How do you grip a helical surface where acidic and basic side chains sit right beside small greasy patches? A binder has to cover the grease while finding partners for the charges it takes away from water. That was the problem posed by our target, a DUF3135 domain-containing protein from Pseudomonadota.

The target sequence was: MAIHNLERLRQTLQELPRRQIALDAFCQTWRQQETLLNQLPPRYRQVMEDLLRRLETGSQFSEESCSYSQHELLDNLAVWLDKAHDAMQGHVG

The starting antibody Fv was: VH: EVQLVQSGAEVKKPGESLKISCKGSGYTSTSFTIGWVRQMPGKGLEWMGLILSVGLYTEYSPSFQGQVTISADKSITTAYLQWSSLKASDTAMYYCARPGGLLGIVLGSWGQGTLVTVSS VL: DIVMTQTPLSSPVTLGQPASISCRSSQSLLYSNGINRLSWLQQRPGQPPRLLIYEASNRASGVPDRFSGSGAGTDFTLKISRVEAEDVGVYYCMQSYLVSLTFGGGTKVEIK

Modelled complex:
Amino acid sequence: MAIHNLERLRQTLQELPRRQIALDAFCQTWRQQETLLNQLPPRYRQVMEDLLRRLETGSQFSEESCSYSQHELLDNLAVWLDKAHDAMQGHVG
Amino acid sequence: EVQLVQSGAEVKKPGESLKISCKGSGYTSTSFTIGWVRQMPGKGLEWMGLILSVGLYTEYSPSFQGQVTISADKSITTAYLQWSSLKASDTAMYYCARPGGLLGIVLGSWGQGTLVTVSS
Amino acid sequence: DIVMTQTPLSSPVTLGQPASISCRSSQSLLYSNGINRLSWLQQRPGQPPRLLIYEASNRASGVPDRFSGSGAGTDFTLKISRVEAEDVGVYYCMQSYLVSLTFGGGTKVEIK
Repeated sequence: MAIHNLERLRQTLQELPRRQIALDAFCQTWRQQETLLNQLPPRYRQVMEDLLRRLETGSQFSEESCSYSQHELLDNLAVWLDKAHDAMQGHVG
Repeated sequence: EVQLVQSGAEVKKPGESLKISCKGSGYTSTSFTIGWVRQMPGKGLEWMGLILSVGLYTEYSPSFQGQVTISADKSITTAYLQWSSLKASDTAMYYCARPGGLLGIVLGSWGQGTLVTVSS
Repeated sequence: DIVMTQTPLSSPVTLGQPASISCRSSQSLLYSNGINRLSWLQQRPGQPPRLLIYEASNRASGVPDRFSGSGAGTDFTLKISRVEAEDVGVYYCMQSYLVSLTFGGGTKVEIK
């Protein structure tokens, strides 16, 4: 269950720059991961929310999927996912 | 294009403290991630850990946990690697690298390296 | 801990001839999304490492097409189709399946 959720989140990282998902839907998808977030140390949620808020603020005046600021935030979310995946490896369901 | 510029070479004695830096240029955001890699003389590469400037979250390789401190100052897009008490075995080249990649960590950008020599 | 084993340790090559470097991991690097988390780095003498290949087979920006990566799971290969003088250096494989990255021991390519 949790691994499939991580895969969906990683897929959204590719979809957003390609305009295949709107920013609102992207952020909603990430915030809906309560089962995953509850299995992780609380700091994971804090970092995720900080990154998402920065992403939402940075897109106010630009619809370009290739903005440099957006790319850096998505790279950080990708690292977040890798850390979450490593943490889940100790939780064989 | 992000460039990583590291602080200059250091010659130290055992027991001294040291803080070396890695400054990113070309960032347009205070959100950045920096990893650190050690290369001992004549040896291969060793991952030390990384920091996400958002939340100043750090992750250490088990071999380096408690041995060094990774930190950042996001106001100047700079990451640091710090020792409270250097040992001769800390003699090495230290690289910073930008861990990017949407499908996993890819070390696409590297600093020029900081040579640290610790000798009596 | 994922152990990365490279062979050969040294690869002396005549200019214009191919070189082949093998990397084996102690566990599969195939991620759940079908991506192999394997990169190749080049370190020329006196220089920092440089990314050549990511995701096992994708060339990084600015890397000539004489460099190619292949393989999956636990077995990976870097090939240089026609070695040039500027290709001298040490080549490392690197796994990023875990955030605690590990590197192969390196393969020195040199002109004989």

Nothing was measured in a lab: every structure and every outcome came from computational prediction. Numbering runs sequentially along each chain. I'll label antibody residues heavy or light, so any unlabelled residue belongs to the target. Each variant was built on the best design so far, the baseline.

## Variant 1

We began with two light-chain swaps, R to K at position 37 and V to W at position 99. Light R37 had formed a salt bridge with D82, while light V99 lay against D82 and K83 and hydrogen-bonded to D86 through backbone.

The predicted outcome for binding was a steep decline. No reliable pose emerged. Perhaps tryptophan was too bulky, or lysine could not reproduce arginine's bridge.

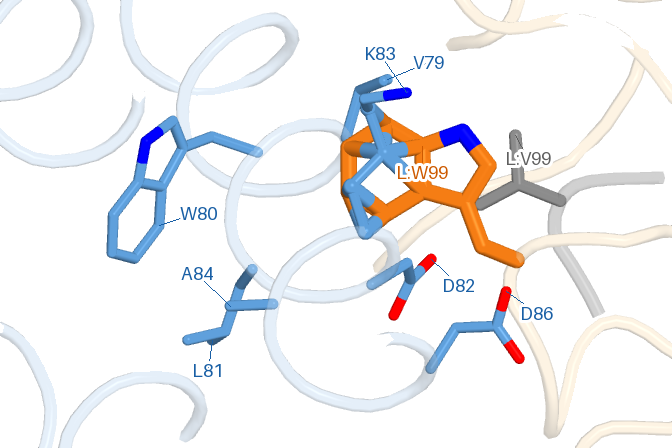
Light V to W at position 99 near D82, K83 and D86, with the old side chain gray, the new one orange and target residues blue. These views use one predicted model apiece and draw its polar contacts as dashes; only those that persist from model to model count as bonds in the text.

## Variant 2

Next came G to F at heavy position 101 and Y to R at light position 31. The glycine's backbone had bonded to D75, and the tyrosine had rested on H85 with a hydrogen bond.

Versus the baseline, this was predicted to be a far weaker binder. It could not be placed with confidence, and either swap might have disrupted a useful bond.

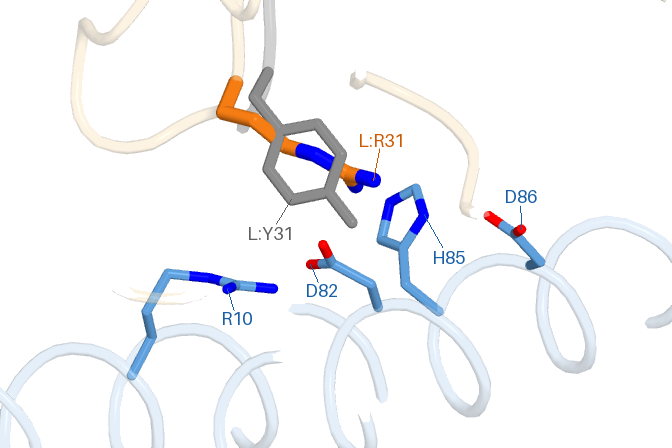
Light Y to R at position 31, overlaid on the baseline pose near R10 and H85.

## Variant 3

Here the swaps were F to Y at heavy position 32, which had only grazed N76, and R to Q at light position 37, the partner of D82.

The antibody bearing them was expected to engage much less tightly. Its pose was uncertain, but neutral glutamine cannot form a salt bridge, which may have mattered.

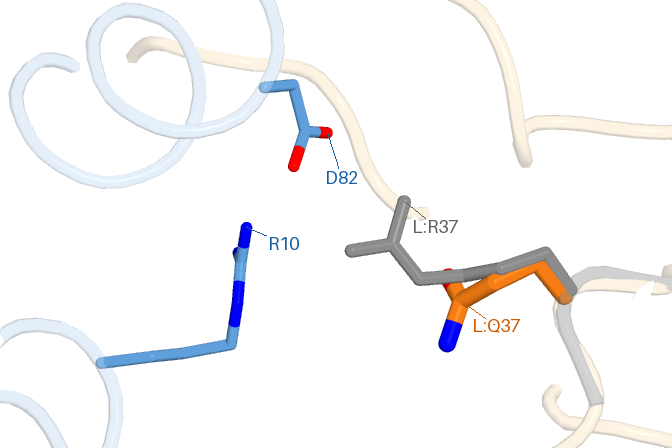
Light R to Q at position 37, overlaid on the baseline pose beside R10 and D82.

## Variant 4

The second heavy loop received L to Y at position 52 and Y to T at position 57. The leucine had covered V79, while the tyrosine had touched R43 and hydrogen-bonded to K83.

The computed verdict: much looser than the baseline. With no trustworthy structure, I could only suspect crowding near V79 or the loss of the tyrosine's contacts.

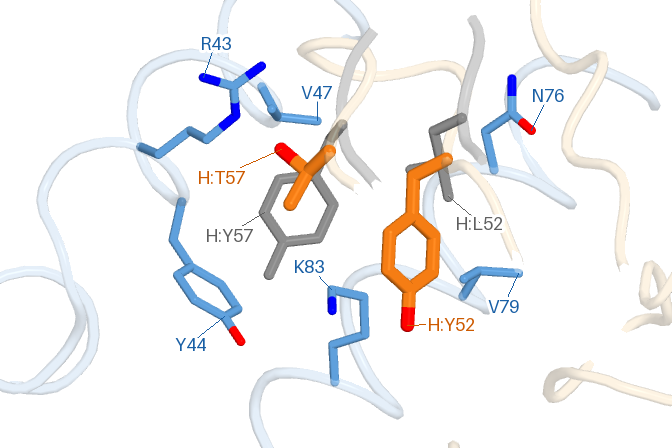
Heavy L to Y at position 52 and Y to T at position 57, overlaid on the baseline pose near R43, V79 and K83.

## Variant 5

This variant combined L to E at heavy position 102 with S to K at light position 32. The leucine had leaned on L74, and the serine had hydrogen-bonded to E7.

Given these swaps, the antibody was predicted to bind worse. Heavy E102 lay against L13, and light K32 bonded to H4 while still touching E7, which gained a backbone bond with light N33. Setting a carboxylate against leucine may have cost more than those bonds returned.

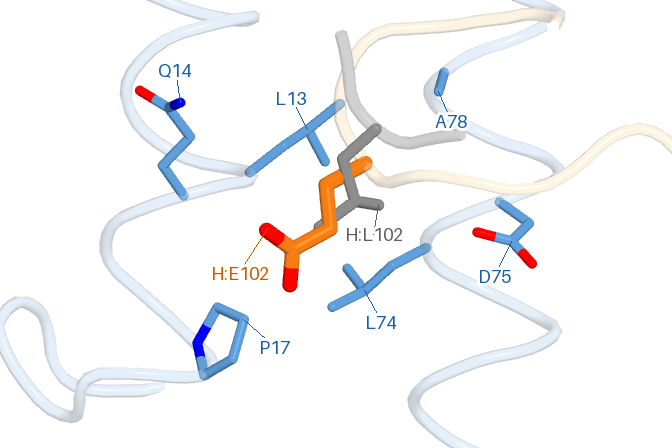
Heavy L to E at position 102 near L13 and L74.

## Variant 6

The heavy chain took L to F at position 56 and R to K at position 98. The leucine had brushed R43, and the arginine had bridged both E72 and D75.

The modelled consequence was strengthened binding, and both swaps entered the baseline. Yet heavy F56 had no stable contact, heavy K98 bridged only E72, and heavy T28 left Y68. The contacts did not explain the gain.

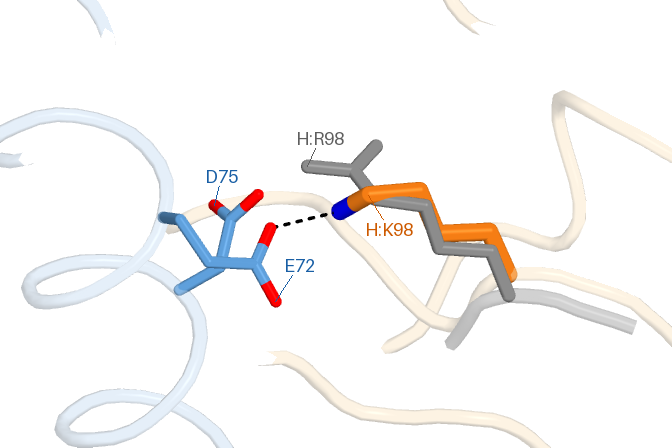
Heavy R to K at position 98 beside E72 and D75.

## Variant 7

Then came heavy V to T at position 54 and L to D at position 103. The valine had nestled among D50, L51 and R54, and the leucine had touched Q14.

The predicted outcome was a sharp decline, without a dependable pose. Both swaps made greasy side chains polar, plausibly weakening their packing.

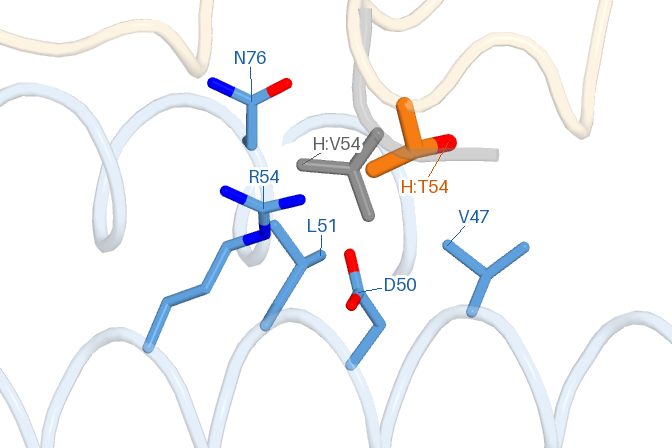
Heavy V to T at position 54 among D50, L51 and R54.

## Variant 8

The next heavy swaps were S to Y at position 31 and G to Q at position 104. The serine had skimmed R54, E72, L73 and N76, and the glycine R10 and D82.

Versus the baseline, this was modelled as about an equally good binder, and it was not kept. Heavy Y31 settled against R54 and L73, while heavy Q104 only grazed A78 and D82. Nearby, heavy L103 traded Q14 for L13 and L74, and heavy L102 lost L74. Gains and losses may have cancelled.

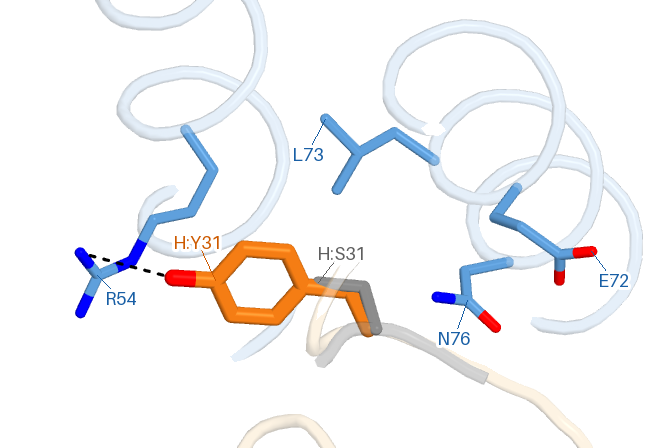
Heavy S to Y at position 31 beside R54 and L73.

## Variant 9

Heavy S to L at position 31 was paired with heavy I to Y at position 105. Both old residues had made only glancing contact, the serine around L73 and the isoleucine with V79 and D82.

This antibody was predicted to engage far less tightly, and no convincing pose appeared. Since heavy position 31 had accommodated tyrosine, bulk there seemed an unlikely explanation by itself.

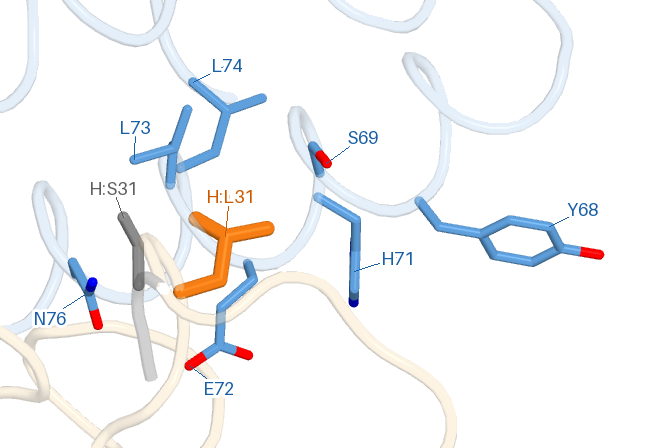
Heavy S to L at position 31, overlaid on the baseline pose near E72, L73 and N76.

## Variant 10

Both chains changed at position 31: heavy S to N, and light Y to T. The serine had hovered near L73 and N76, and the tyrosine had held H85.

The prediction read: far looser than the baseline. Heavy N31 touched L73 and made a backbone bond with N76, but light T31 had no lasting partner. Losing the ring against H85 may have outweighed even the added packing on D86.

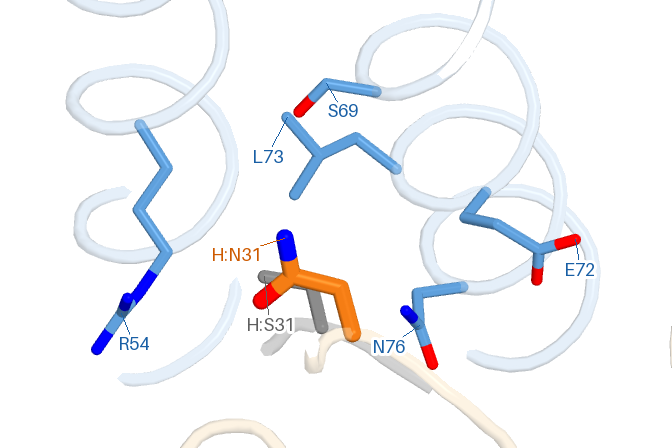
Heavy S to N at position 31 near L73 and N76.

## Variant 11

Here we had G to F at heavy position 100, which had just reached D75, and S to R at light position 32, which had rested on E7.

With these swaps, the antibody was expected to bind much worse. Its placement was unresolved. Although arginine might have attracted E7, either large side chain could have lacked room.

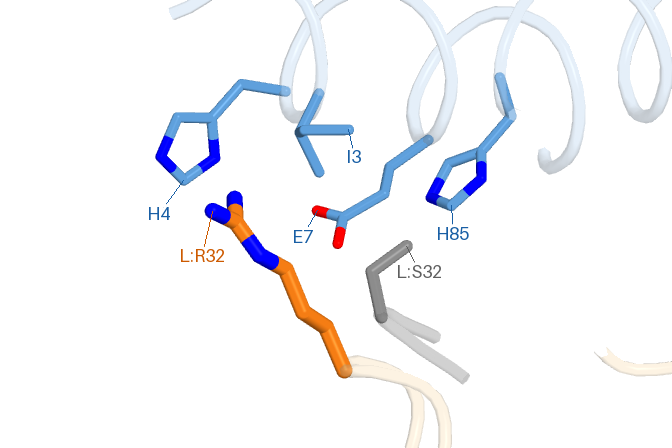
Light S to R at position 32, overlaid on the baseline pose near H4 and E7.

## Variant 12

The first light loop received S to H at position 32, beside E7, and R to G at position 37, which had bridged D82.

The computed consequence was greatly weakened binding, with no credible pose. Light R37 sat near the like-charged R10, yet every variant replacing it had fared badly. That suggested a valuable bridge, though a second swap was always present.

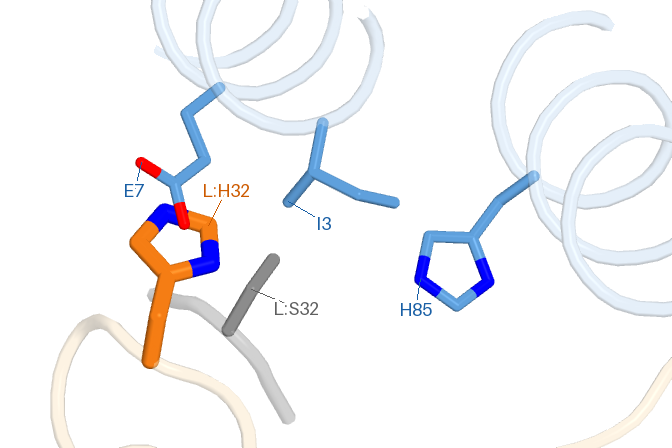
Light S to H at position 32, overlaid on the baseline pose near I3, E7 and H85.

## Variant 13

The third heavy loop took L to G at position 102 and G to S at position 108. The leucine had touched L74 and made a backbone bond with R10, while the glycine had no regular partner.

The predicted outcome was an improvement, and both swaps were carried forward. Heavy G102 bonded through its backbone to D75, while heavy S108 stayed unengaged. Heavy I105 gained a backbone bond to D82, and heavy P99 replaced heavy L52 on V79. The loop may have resettled with its backbone better aimed at the acids.

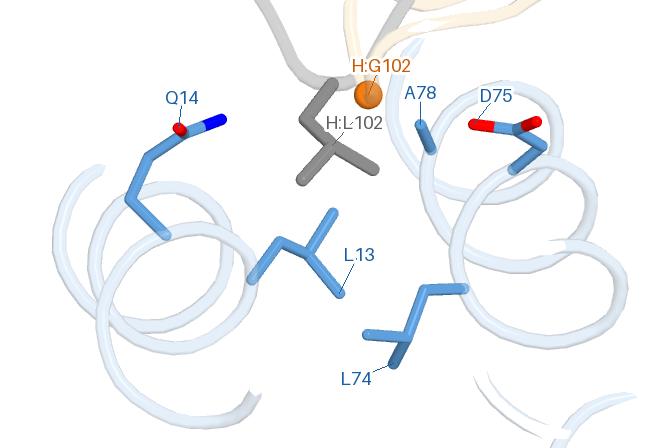
Heavy L to G at position 102 near L74 and D75.

## Variant 14

Heavy F to Y at position 32 returned, now with heavy G to L at position 104. The phenylalanine had brushed N76, and the glycine A78, V79 and D82.

Versus the baseline, this was computed to be much the weaker binder, its pose undetermined. Leucine might have crowded the helix, but glutamine had been tolerated there earlier, so the tyrosine was also a suspect.

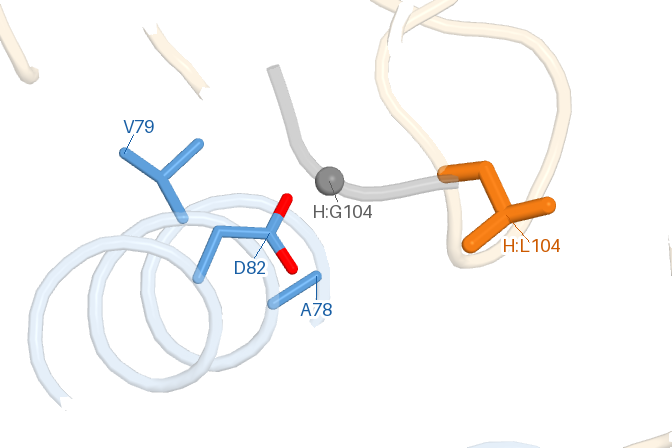
Heavy G to L at position 104 near A78, V79 and D82.

## Variant 15

Next were heavy S to N at position 29 and G to S at position 101. The old residues had made backbone bonds with E72 and D75, respectively.

The antibody bearing these swaps was predicted to hold on far less tightly. Both bonds vanished, leaving only faint contacts. Their loss probably outweighed a new bond between heavy Y57 and Y44.

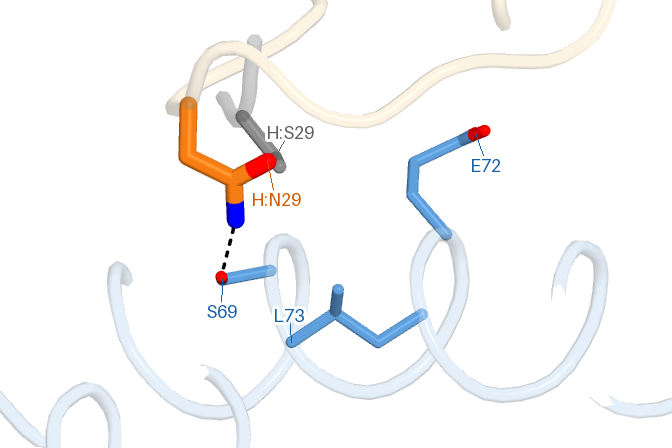
Heavy S to N at position 29 near S69, E72 and L73.

## Variant 16

This variant carried heavy G to Y at position 102 and I to V at position 105, whose backbones had bonded to D75 and D82, respectively.

The modelled verdict: much looser than the baseline. Heavy Y102 kept a bond to D75 and spread across L13, Q14, P17, H71 and L74. However, heavy V105 lost D82 and heavy P99 left V79. The tyrosine's reach apparently could not compensate.

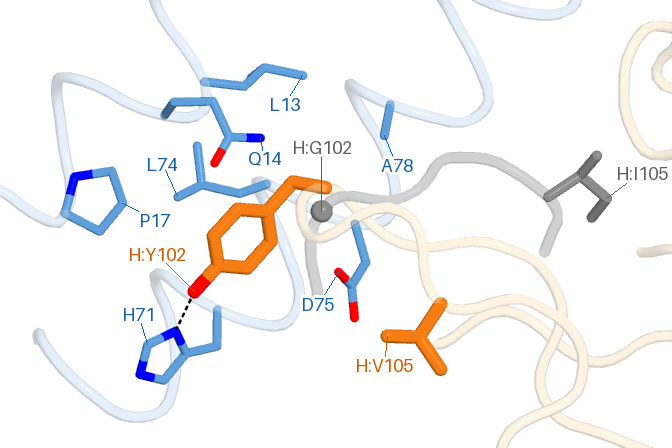
Heavy G to Y at position 102 and I to V at position 105, with L13, H71, L74 and D75.

## Variant 17

Here the swaps were Y to G at heavy position 57, which had leaned on R43, and S to R at light position 100, which had no consistent contact.

Given these, the antibody was predicted to bind better, and it became the baseline. Neither new residue held the target, but heavy F56 now lay against R43. Removing the neighbouring ring may have made room for it, although the two swaps were never separated.

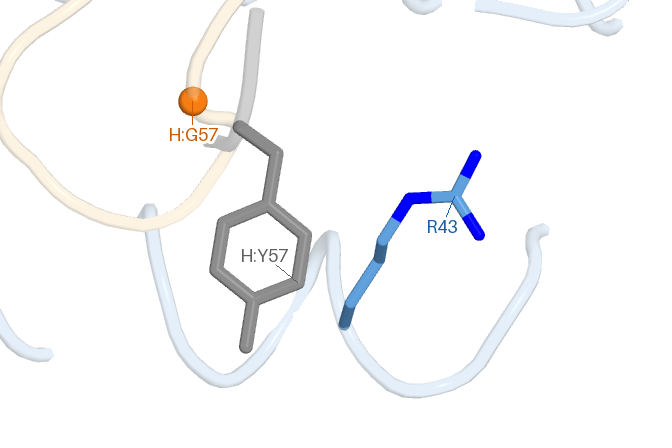
Heavy Y to G at position 57 beside R43.

## What the predictions favored

Variant 17 was the overall best, predicted to bind far better than the start. It carried heavy F56, G57, K98, G102 and S108, plus light R100.

Its sequence was: VH: EVQLVQSGAEVKKPGESLKISCKGSGYTSTSFTIGWVRQMPGKGLEWMGLILSVGFGTEYSPSFQGQVTISADKSITTAYLQWSSLKASDTAMYYCAKPGGGLGIVLSSWGQGTLVTVSS VL: DIVMTQTPLSSPVTLGQPASISCRSSQSLLYSNGINRLSWLQQRPGQPPRLLIYEASNRASGVPDRFSGSGAGTDFTLKISRVEAEDVGVYYCMQSYLVRLTFGGGTKVEIK

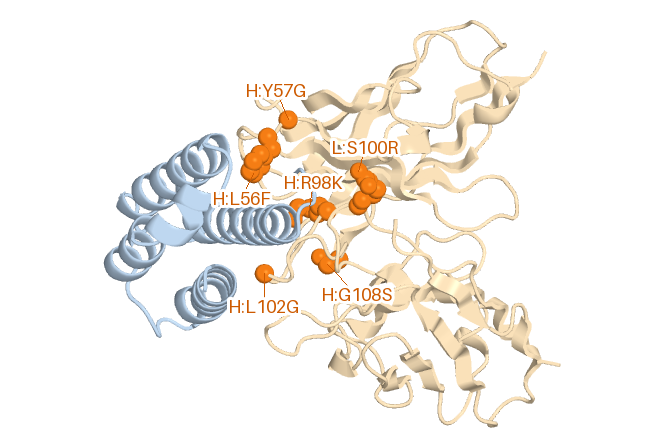
The final complex, with the target pale blue, the antibody pale orange and side chains changed from the start as orange spheres.

So what did this target want? Swaps always came in pairs, so lessons about single positions were inferences. The predictions favored complementary charges: heavy K98 for E72, light R37 for D82 and heavy E59 for K83. They favored glycines at heavy positions 101 and 102, offering backbone to D75, with the backbone of heavy I105 serving D82. Small hydroxyl-bearing residues, heavy S31 and T33, suited N76.

For packing, they favored an aromatic heavy F56 across R43, Y44, V47, W80 and K83, with glycine next door, and light Y31 and Y97 against H85. Compact nonpolar residues filled in: heavy V54 on L51, heavy P99 on V79 and light V99 along D82, K83 and D86.

They argued against replacing light R37 or light Y31, enlarging light S32 or the glycines at heavy positions 100 to 102, and making heavy V54 or heavy L103 polar. Above all, extra side-chain contact seemed a poor trade for backbone bonds to the target's acids.